# Notebook: a nanobody against an archaeal winged-helix domain

The target is an ArnR1-like winged helix-turn-helix domain-containing protein from unclassified archaea; the sequence may be a single domain of it. The binder is a nanobody. Residues in both chains are numbered sequentially from the first one shown, not by an antibody scheme.

Target sequence: MRRDSTRVIYDILVLAERGASKTQIVYRGNLNFRFAGPYIDFLLERDLVRLESKAAGRVPSYHLTERGVRFLRLLSQVEAELVGFSP

Starting nanobody: QVQLVESGGGLVQAGGSLRLSCAASGSFERILVMGWYRQAPGKQRELVATIGERGNTYYADSVKGRFTISRDNAKNTVYLQMNSLKPEDTAVYYCRHIILRGGTTEPYWGQGTQVTVSS

In silico complex, binder last:
């Protein structure tokens, strides 16, 4: 059973709610740097996250956009409707 | 500011090839994702292909194997090589990039270039 792309996206969006560096996304999302890149590119492209680098002395981090918050909410609803289904 | 300028569109026979280019100019830190969208008459704009800073690519199923995206970071230019063109590929093609500018990323669009594939 694979962790599908939707689950990976969901996990990344949860991490980005409070801001997450790429390193944090990789390690806390149980990814590796090779596989994280395409997901981050997708999230940026769809305007679900943005990269912030304005804070002096802090590493750049990914944050949810307004669209990202709404998208995470939809994914959470789908997850809730699917709880316990495992054929 | 940031300006994206497409070129390479035109009229081509089915089975032919075209190469689109999109050059970015202006003031910005880096371009994280470069990409192409298209919009056919009466249809919604759809993603065609993207390429990340390290060369990670994505292609829509409808173009996979026929189209190739590439980027030249030194020239801030993205290319779309379109082979084995079909009438269904007829659309206005737009470049769209995710650009870090002023400490945050935002999307930027080009003006579009027409591609027409005749049978």
């Amino acid at each position: 059973m694979r962790r599908d792309s939707t689950r990976v996206i969901y996990d990344i969006l949860v991490l980005a709610e409070r801001g997450a560096s790429k390193t944090q996304i990789v390690y806390r999302g149980n990814l590796n740097f090779r596989f994280a890149g395409p997901y981050i590119d997708f999230l940026l492209e769809r305007d679900l996250v943005r990269l912030e680098s304005k804070a002096a002395g802090r590493v750049p981090s990914y944050h949810l956009t307004e669209r990202g918050v709404r998208f995470l909410r939809l994914l959470s609803q789908v997850e809730a409707e699917l709880v316990g289904f495992s054929p | 500011q940031v300006q994206l300028v497409e070129s390479g569109g035109g009229l081509v026979q089915a089975g032919g090839s075209l190469r689109l280019s999109c050059a970015a100019s202006g003031s910005f830190e880096r371009i994280l994702v470069m990409g192409w969208y298209r919009q056919a008459p009466g249809k919604q704009r759809e993603l065609v292909a993207t390429i990340g800073e390290r060369g990670n690519t994505y292609y829509a199923d409808s173009v996979k194997g026929r189209f190739t995206i590439s980027r030249d970071n030194a020239k801030n230019t993205v290319y779309l090589q379109m082979n084995s063109l079909k009438p269904e590929d007829t659309a206005v093609y737009y470049c769209r990039h995710i650009i870090l500018r002023g400490g945050t990323t935002e999307p930027y669009w080009g003006q579009g270039t027409q591609v027409t594939v005749s049978s």

Nothing described here was made or tested in a laboratory: the structures and the binding effects are all predictions.

The modelled site combines target helix residues (Lys22, Gly37, Pro38, Asp41, Leu44, Glu45), strand residues (Arg50, Leu51, Glu52) and loop residues (Ser53, Pro60). In the starting design, CDR1 Leu32 and Val33 covered the target's Leu44, with Leu32 also reaching Leu51 and Val33 reaching Asp41. CDR3 Arg96 formed a salt bridge with target Glu45, and framework Tyr37 hydrogen-bonded to the same residue. Further along CDR3, Gly103 and Thr105 paired through their backbones with target Ser53 and Leu51. Each trial below changed the working design, which was updated only when a replacement was predicted to improve it.

## Trial 1: glutamate 106 to glutamine

Glutamate 106, late in CDR3, had no steady contact with the target. The replacement kept the side chain's approximate size but removed its negative charge.

The variant is expected to be a stronger binder, so glutamine 106 entered the working design. Glutamine made no steady target contact either, though binder Leu100 now rested on target Ser53. The contacts at position 106 do not explain the gain.

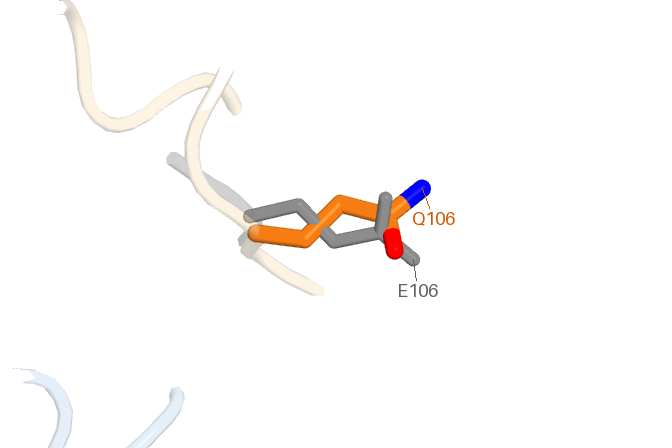
Close-up of glutamate 106 to glutamine, with the old side chain gray, the new one orange and target residues blue in all close-ups; here no target residue is near enough to be drawn. Here and below, any dashes link polar atoms that lie close in one sampled model; the discussion ignores those that don't recur across predictions.

## Trial 2: glycine 52 to leucine

Glycine 52 sits in CDR2, where it only brushed the target's Asp41. Leucine put a large greasy side chain in place of none.

This is computed to be strongly unfavorable, and glycine stayed. The model no longer settled on a dependable binding arrangement, so no new contacts can be read. Leucine's bulk was probably hard to fit so close to the target's helix.

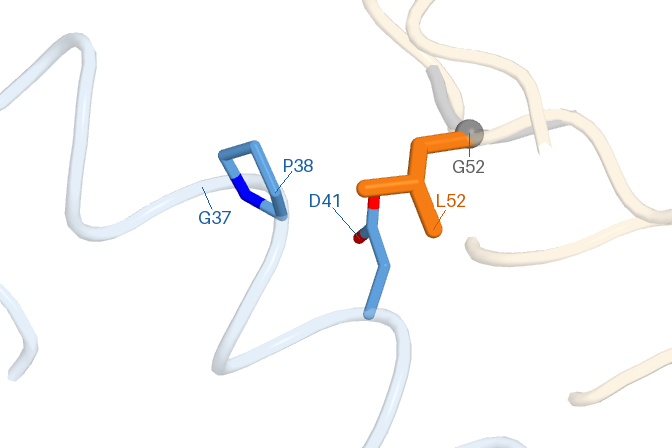
Close-up of glycine 52 to leucine, laid onto the earlier design's pose, with target Gly37, Pro38 and Asp41.

## Trial 3: threonine 105 to leucine

CDR3 threonine 105 gripped target Leu51 in three ways: a backbone-to-backbone hydrogen bond, a side-chain hydrogen bond to Leu51's backbone, and direct packing. Leucine is larger and has no hydroxyl.

The variant is expected to be a far weaker binder, and threonine was retained. No trustworthy pose emerged. Leucine cannot replace the side-chain hydrogen bond, a likely part of the loss.

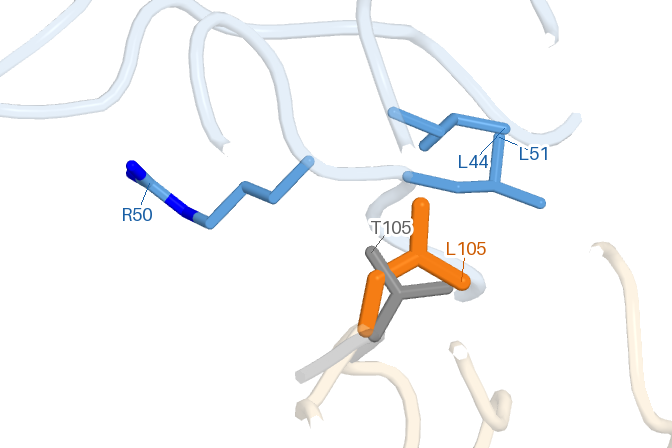
Close-up of threonine 105 to leucine, laid onto the earlier design's pose, with target Leu44, Arg50 and Leu51.

## Trial 4: threonine 105 to valine

The same threonine, with the same three links to target Leu51, was replaced by valine, which is close to it in size and shape but lacks the hydroxyl.

Again the change is computed to be very unfavorable, and the working design was unchanged. The predicted complex lost its definition. Because valine nearly matches threonine in size, the missing hydroxyl is the more likely culprit here.

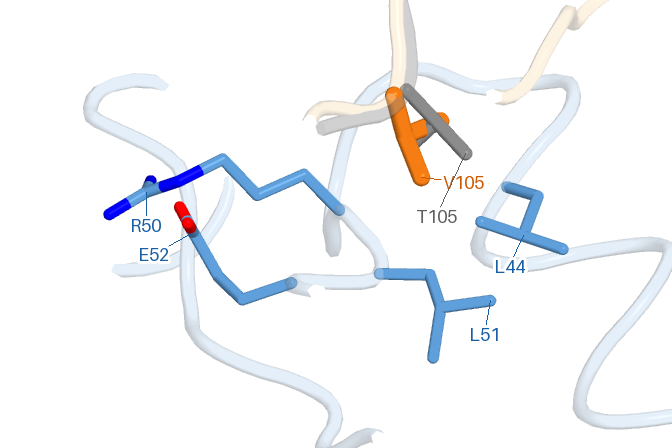
Close-up of threonine 105 to valine, laid onto the earlier design's pose, with target Leu44, Arg50, Leu51 and Glu52.

## Trial 5: threonine 104 to asparagine

Threonine 104, next door in CDR3, lay lightly against target Arg50, Leu51 and Glu52. Asparagine is also polar but carries an amide.

It is expected to be a weaker binder, so threonine 104 remained. Asparagine kept the same light contacts. Elsewhere, binder Asn56 gained a hydrogen bond to target Asp41, while binder Leu100 lost its contact with target Ser53. That lost contact may have contributed, but the picture does not settle the cause.

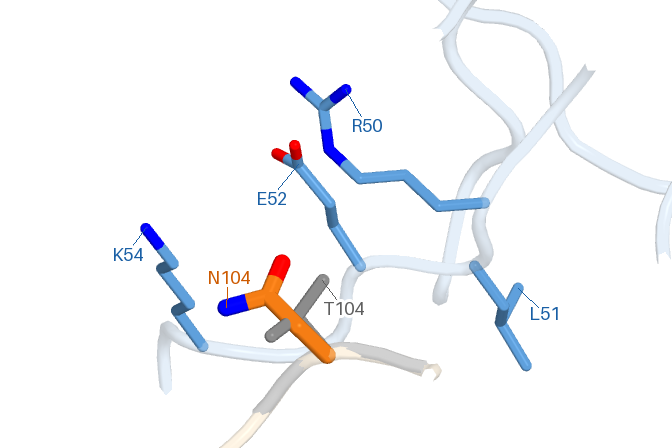
Close-up of threonine 104 to asparagine, with target Arg50, Leu51, Glu52 and Lys54.

## Trial 6: glycine 52 to glutamate

CDR2 glycine 52, just grazing target Asp41, was replaced by glutamate, which is both long and negatively charged.

A far weaker binder is expected, and glycine was kept. The model gave no reliable placement for the variant. Added bulk is a plausible cause, as with leucine, and here a negative charge was also brought near the acidic Asp41.

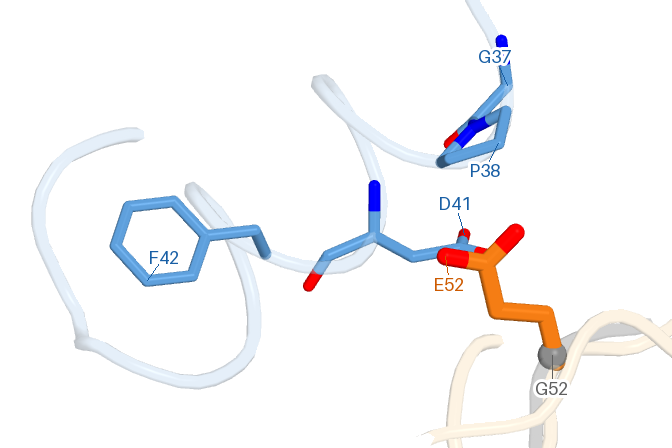
Close-up of glycine 52 to glutamate, laid onto the earlier design's pose, with target Gly37, Pro38, Asp41 and Phe42.

## Trial 7: leucine 32 to glutamine

In CDR1, leucine 32 nestled against target Leu44 and Leu51. Glutamine has similar length but a polar end.

The replacement is computed to be highly unfavorable, leaving leucine in place. Glutamine still touched Leu44 but lost its firm contact with Leu51, and binder Val33 also came away from Leu44. A new hydrogen bond from binder Asn56 to target Asp41 did not make up for this. A polar side chain probably suits this greasy patch poorly.

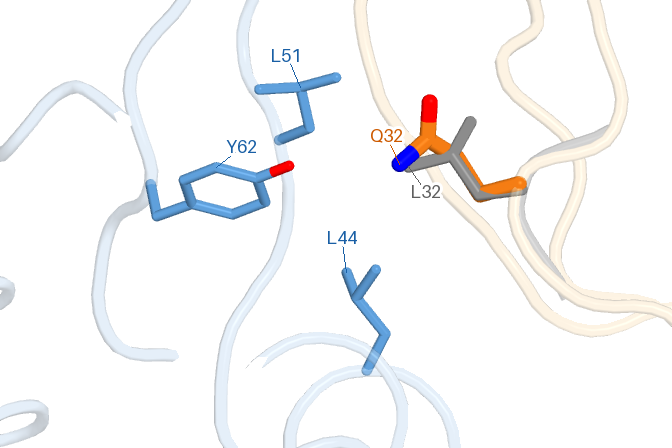
Close-up of leucine 32 to glutamine, with target Leu44, Leu51 and Tyr62.

## Trial 8: arginine 54 to histidine

CDR2 arginine 54 stood near target Lys22, placing two positive charges close together. Histidine is smaller and usually carries less positive charge.

The predicted binding was about the same, so arginine was kept. Histidine made no steady target contact. Easing the repulsion brought no visible benefit, which suggests that it cost little to begin with.

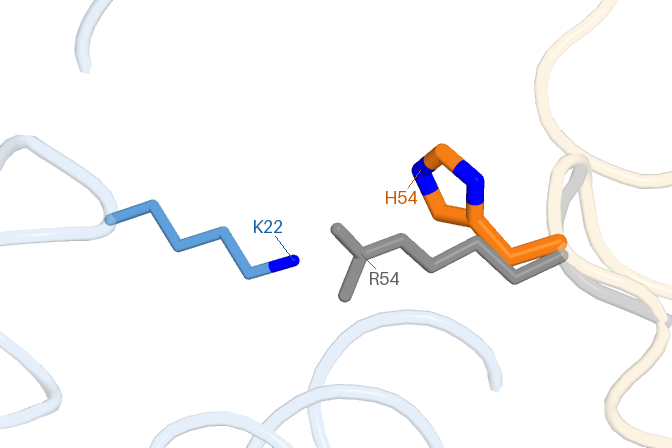
Close-up of arginine 54 to histidine, with target Lys22.

## Trial 9: arginine 30 to tyrosine

Arginine 30 in CDR1 only skimmed target Leu51. Tyrosine exchanged its positive charge for an aromatic ring.

The variant is expected to be a weaker binder, and arginine stayed. Tyrosine touched Leu51 just as lightly, while binder Asn56 gained a hydrogen bond to target Asp41. These contacts do not account for the decline.

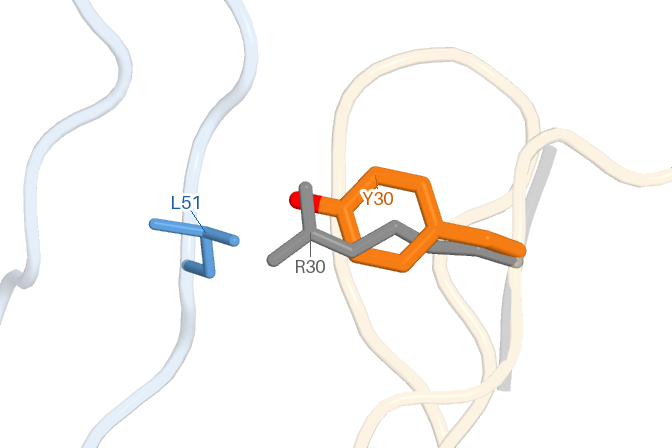
Close-up of arginine 30 to tyrosine, with target Leu51.

## Trial 10: leucine 100 to phenylalanine

CDR3 leucine 100 leaned on target Ser53. Phenylalanine is also greasy, but larger and aromatic.

This replacement is computed to be favorable, and phenylalanine 100 joined glutamine 106 in the working design. The ring lay against target Leu51 instead of Ser53. Greasy contact with a leucine, rather than a small polar serine, is a reasonable explanation.

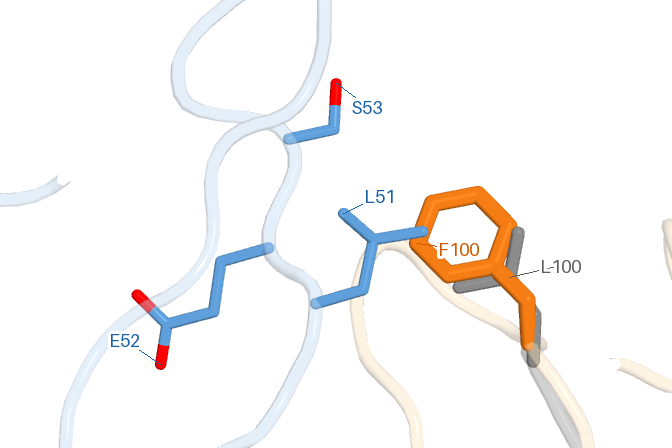
Close-up of leucine 100 to phenylalanine, with target Leu51, Glu52 and Ser53.

## Trial 11: proline 107 to asparagine

Proline 107, near the end of CDR3, had no steady target contact. Asparagine replaced its rigid ring with a flexible polar side chain.

A stronger binder is expected, and asparagine 107 was carried forward with the two earlier changes. It did not touch the target steadily itself. Binder Thr105 shifted its packing from target Leu51 to Arg50 while keeping both hydrogen bonds to Leu51. Whether that shift caused the gain is unclear.

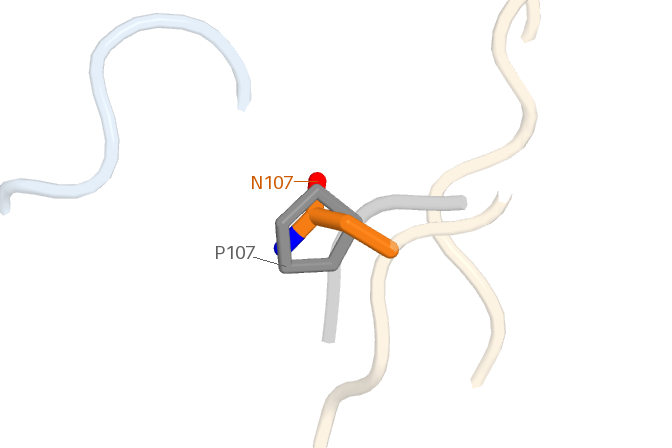
Close-up of proline 107 to asparagine, with no target residue near enough to be drawn.

## Trial 12: threonine 105 to tyrosine

Threonine 105 now packed against target Arg50 and held its backbone and side-chain hydrogen bonds to Leu51. Tyrosine has a hydroxyl too, but at the far end of a large ring.

It is expected to be a much weaker binder, so threonine stayed. No dependable pose was found. The ring is probably too big for a place where threonine fits closely.

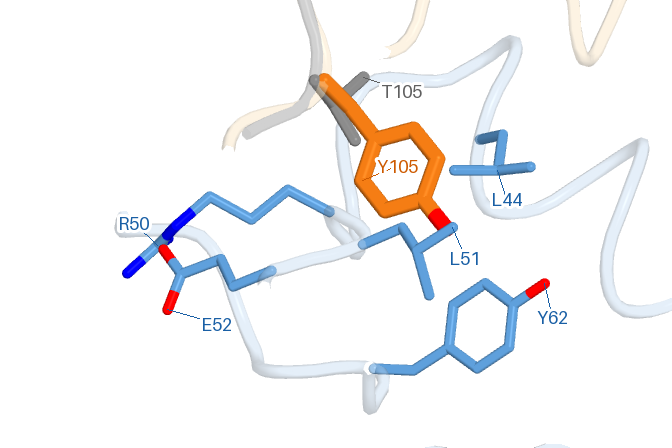
Close-up of threonine 105 to tyrosine, laid onto the earlier design's pose, with target Leu44, Arg50, Leu51, Glu52 and Tyr62.

## Trial 13: arginine 96 to histidine

CDR3 arginine 96 held target Glu45 with a salt bridge and a hydrogen bond to its backbone. Histidine is shorter and more weakly basic.

The change is computed to be severely unfavorable, and arginine was kept. Histidine had no steady contact, and the whole binder moved to a different pose. Losing the firm charge pairing with Glu45 likely removed an important anchor.

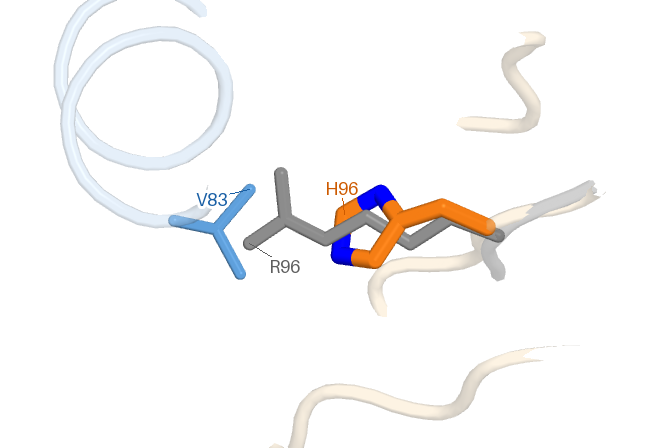
Close-up of arginine 96 to histidine, with the old binder laid onto the new pose and target Val83 drawn.

## Trial 14: arginine 54 to glutamate

Arginine 54, in CDR2, still faced the like charge of target Lys22. Glutamate reversed the binder's charge there.

No real difference in binding is predicted, and arginine remained. Glutamate did form a salt bridge with Lys22. Its benefit may have been offset by the cost of stripping water from both charges.

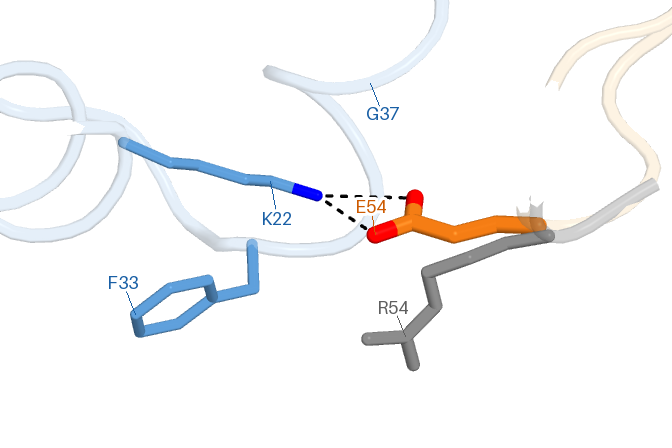
Close-up of arginine 54 to glutamate, with target Lys22, Phe33 and Gly37.

## Trial 15: leucine 32 to isoleucine

CDR1 leucine 32 was still packed against target Leu44 and Leu51. Isoleucine is equally greasy and the same size, but branches nearer the backbone.

Even so, a far weaker binder is expected, and leucine was retained. Isoleucine made only faint contact with Asp41, Leu44 and Leu51. Binder Val33 lost Leu44 and Thr105 lost Arg50, despite new contacts from Asn56, Arg96 and Thr104. The different side-chain shape probably fills this spot less well.

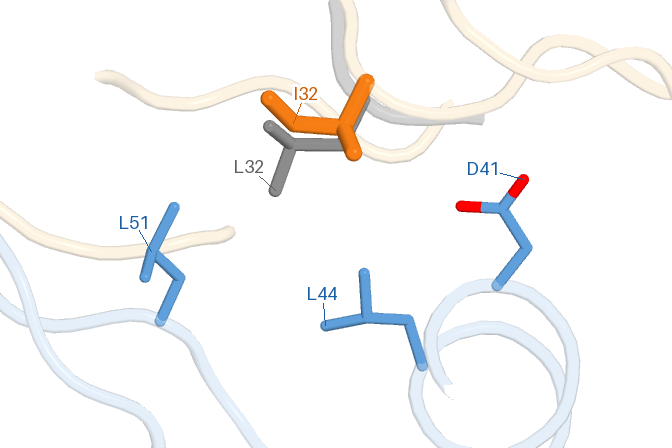
Close-up of leucine 32 to isoleucine, with target Asp41, Leu44 and Leu51.

## Trial 16: glycine 52 to alanine

Glycine 52 again lay just within reach of target Asp41. Alanine added a single methyl group.

That small addition is computed to be markedly unfavorable, and glycine stayed. Alanine pressed on Asp41 and binder Asn56 hydrogen-bonded to it, but Val33 lost Leu44 and Asn56 lost Pro38. The methyl may have been enough to disturb a tight fit.

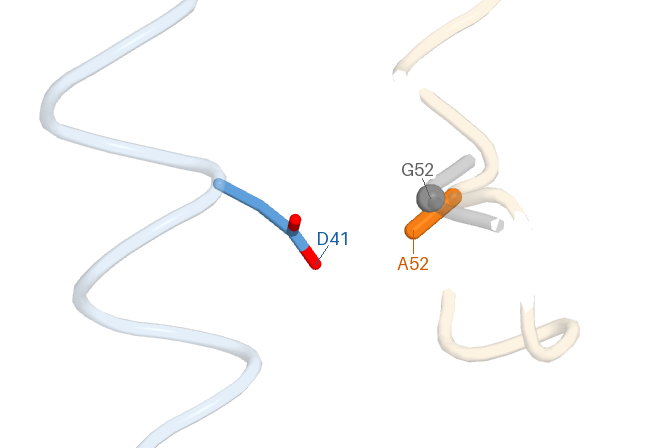
Close-up of glycine 52 to alanine, with target Asp41.

## Trial 17: asparagine 56 to serine

CDR2 asparagine 56 rested on target Pro38. Serine is smaller but still polar.

Predicted binding was essentially unchanged, so asparagine was kept. Serine only lightly touched Pro38 and Asp41. The asparagine contact therefore seems to contribute little.

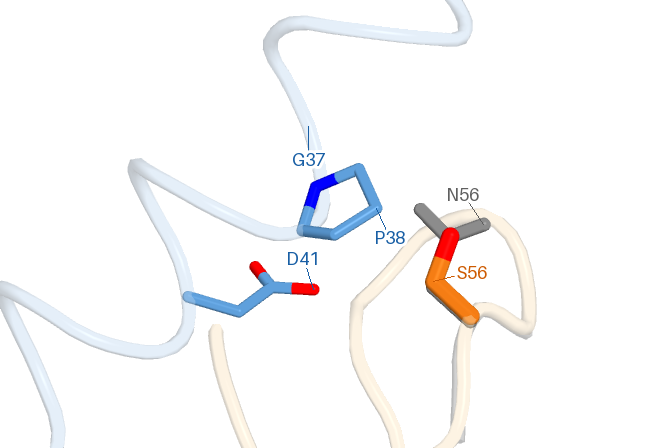
Close-up of asparagine 56 to serine, with target Gly37, Pro38 and Asp41.

## The final design

The best design carries glutamine 106, phenylalanine 100 and asparagine 107, and is expected to be a far stronger binder than the starting nanobody. Its modelled pose is well defined, with phenylalanine 100 against target Leu51 and Glu52.

Final nanobody: QVQLVESGGGLVQAGGSLRLSCAASGSFERILVMGWYRQAPGKQRELVATIGERGNTYYADSVKGRFTISRDNAKNTVYLQMNSLKPEDTAVYYCRHIIFRGGTTQNYWGQGTQVTVSS

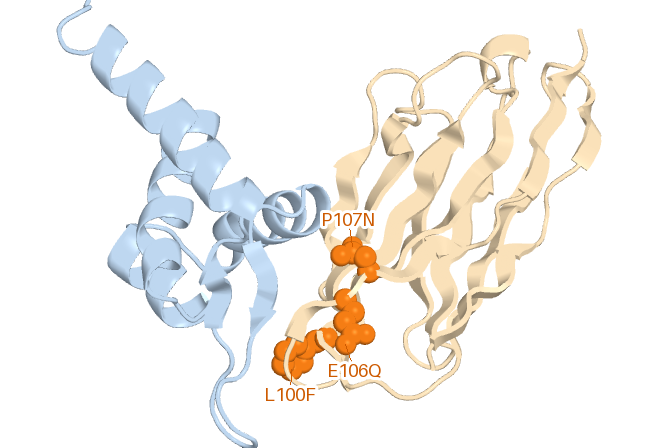
The whole final complex, with the target pale blue, the binder pale orange and the side chains that differ from the start shown as orange spheres.

## What this target wants from a binder

The predictions favor a greasy, well-shaped contact over target Leu44 and Leu51. Leucine suits position 32 best among the side chains tried: polar glutamine and differently branched isoleucine both fell far short. At position 100, phenylalanine is favored over leucine.

Position 96 calls for arginine to hold target Glu45; histidine was a poor substitute. Position 105 calls for threonine, small and able to hydrogen-bond to the backbone of Leu51. Avoid greasy replacements without a hydroxyl there, and avoid tyrosine's bulk. Keep glycine at position 52, since even alanine was costly.

Positions 54 and 56 look tolerant, and a new salt bridge to Lys22 earned nothing. Nor is the hydrogen bond from Asn56 to Asp41 a sign of success, as it appeared in several weaker variants. Threonine 104 and arginine 30 are better left alone, though the reasons are unclear.

Glutamine 106 and asparagine 107 are each favored without touching the target steadily, so residues beside the interface deserve attention too. Binder residues Val33, Tyr37, Leu47, Ile98 and Gly103 also line the modelled interface, but none was varied, so their importance remains an open question.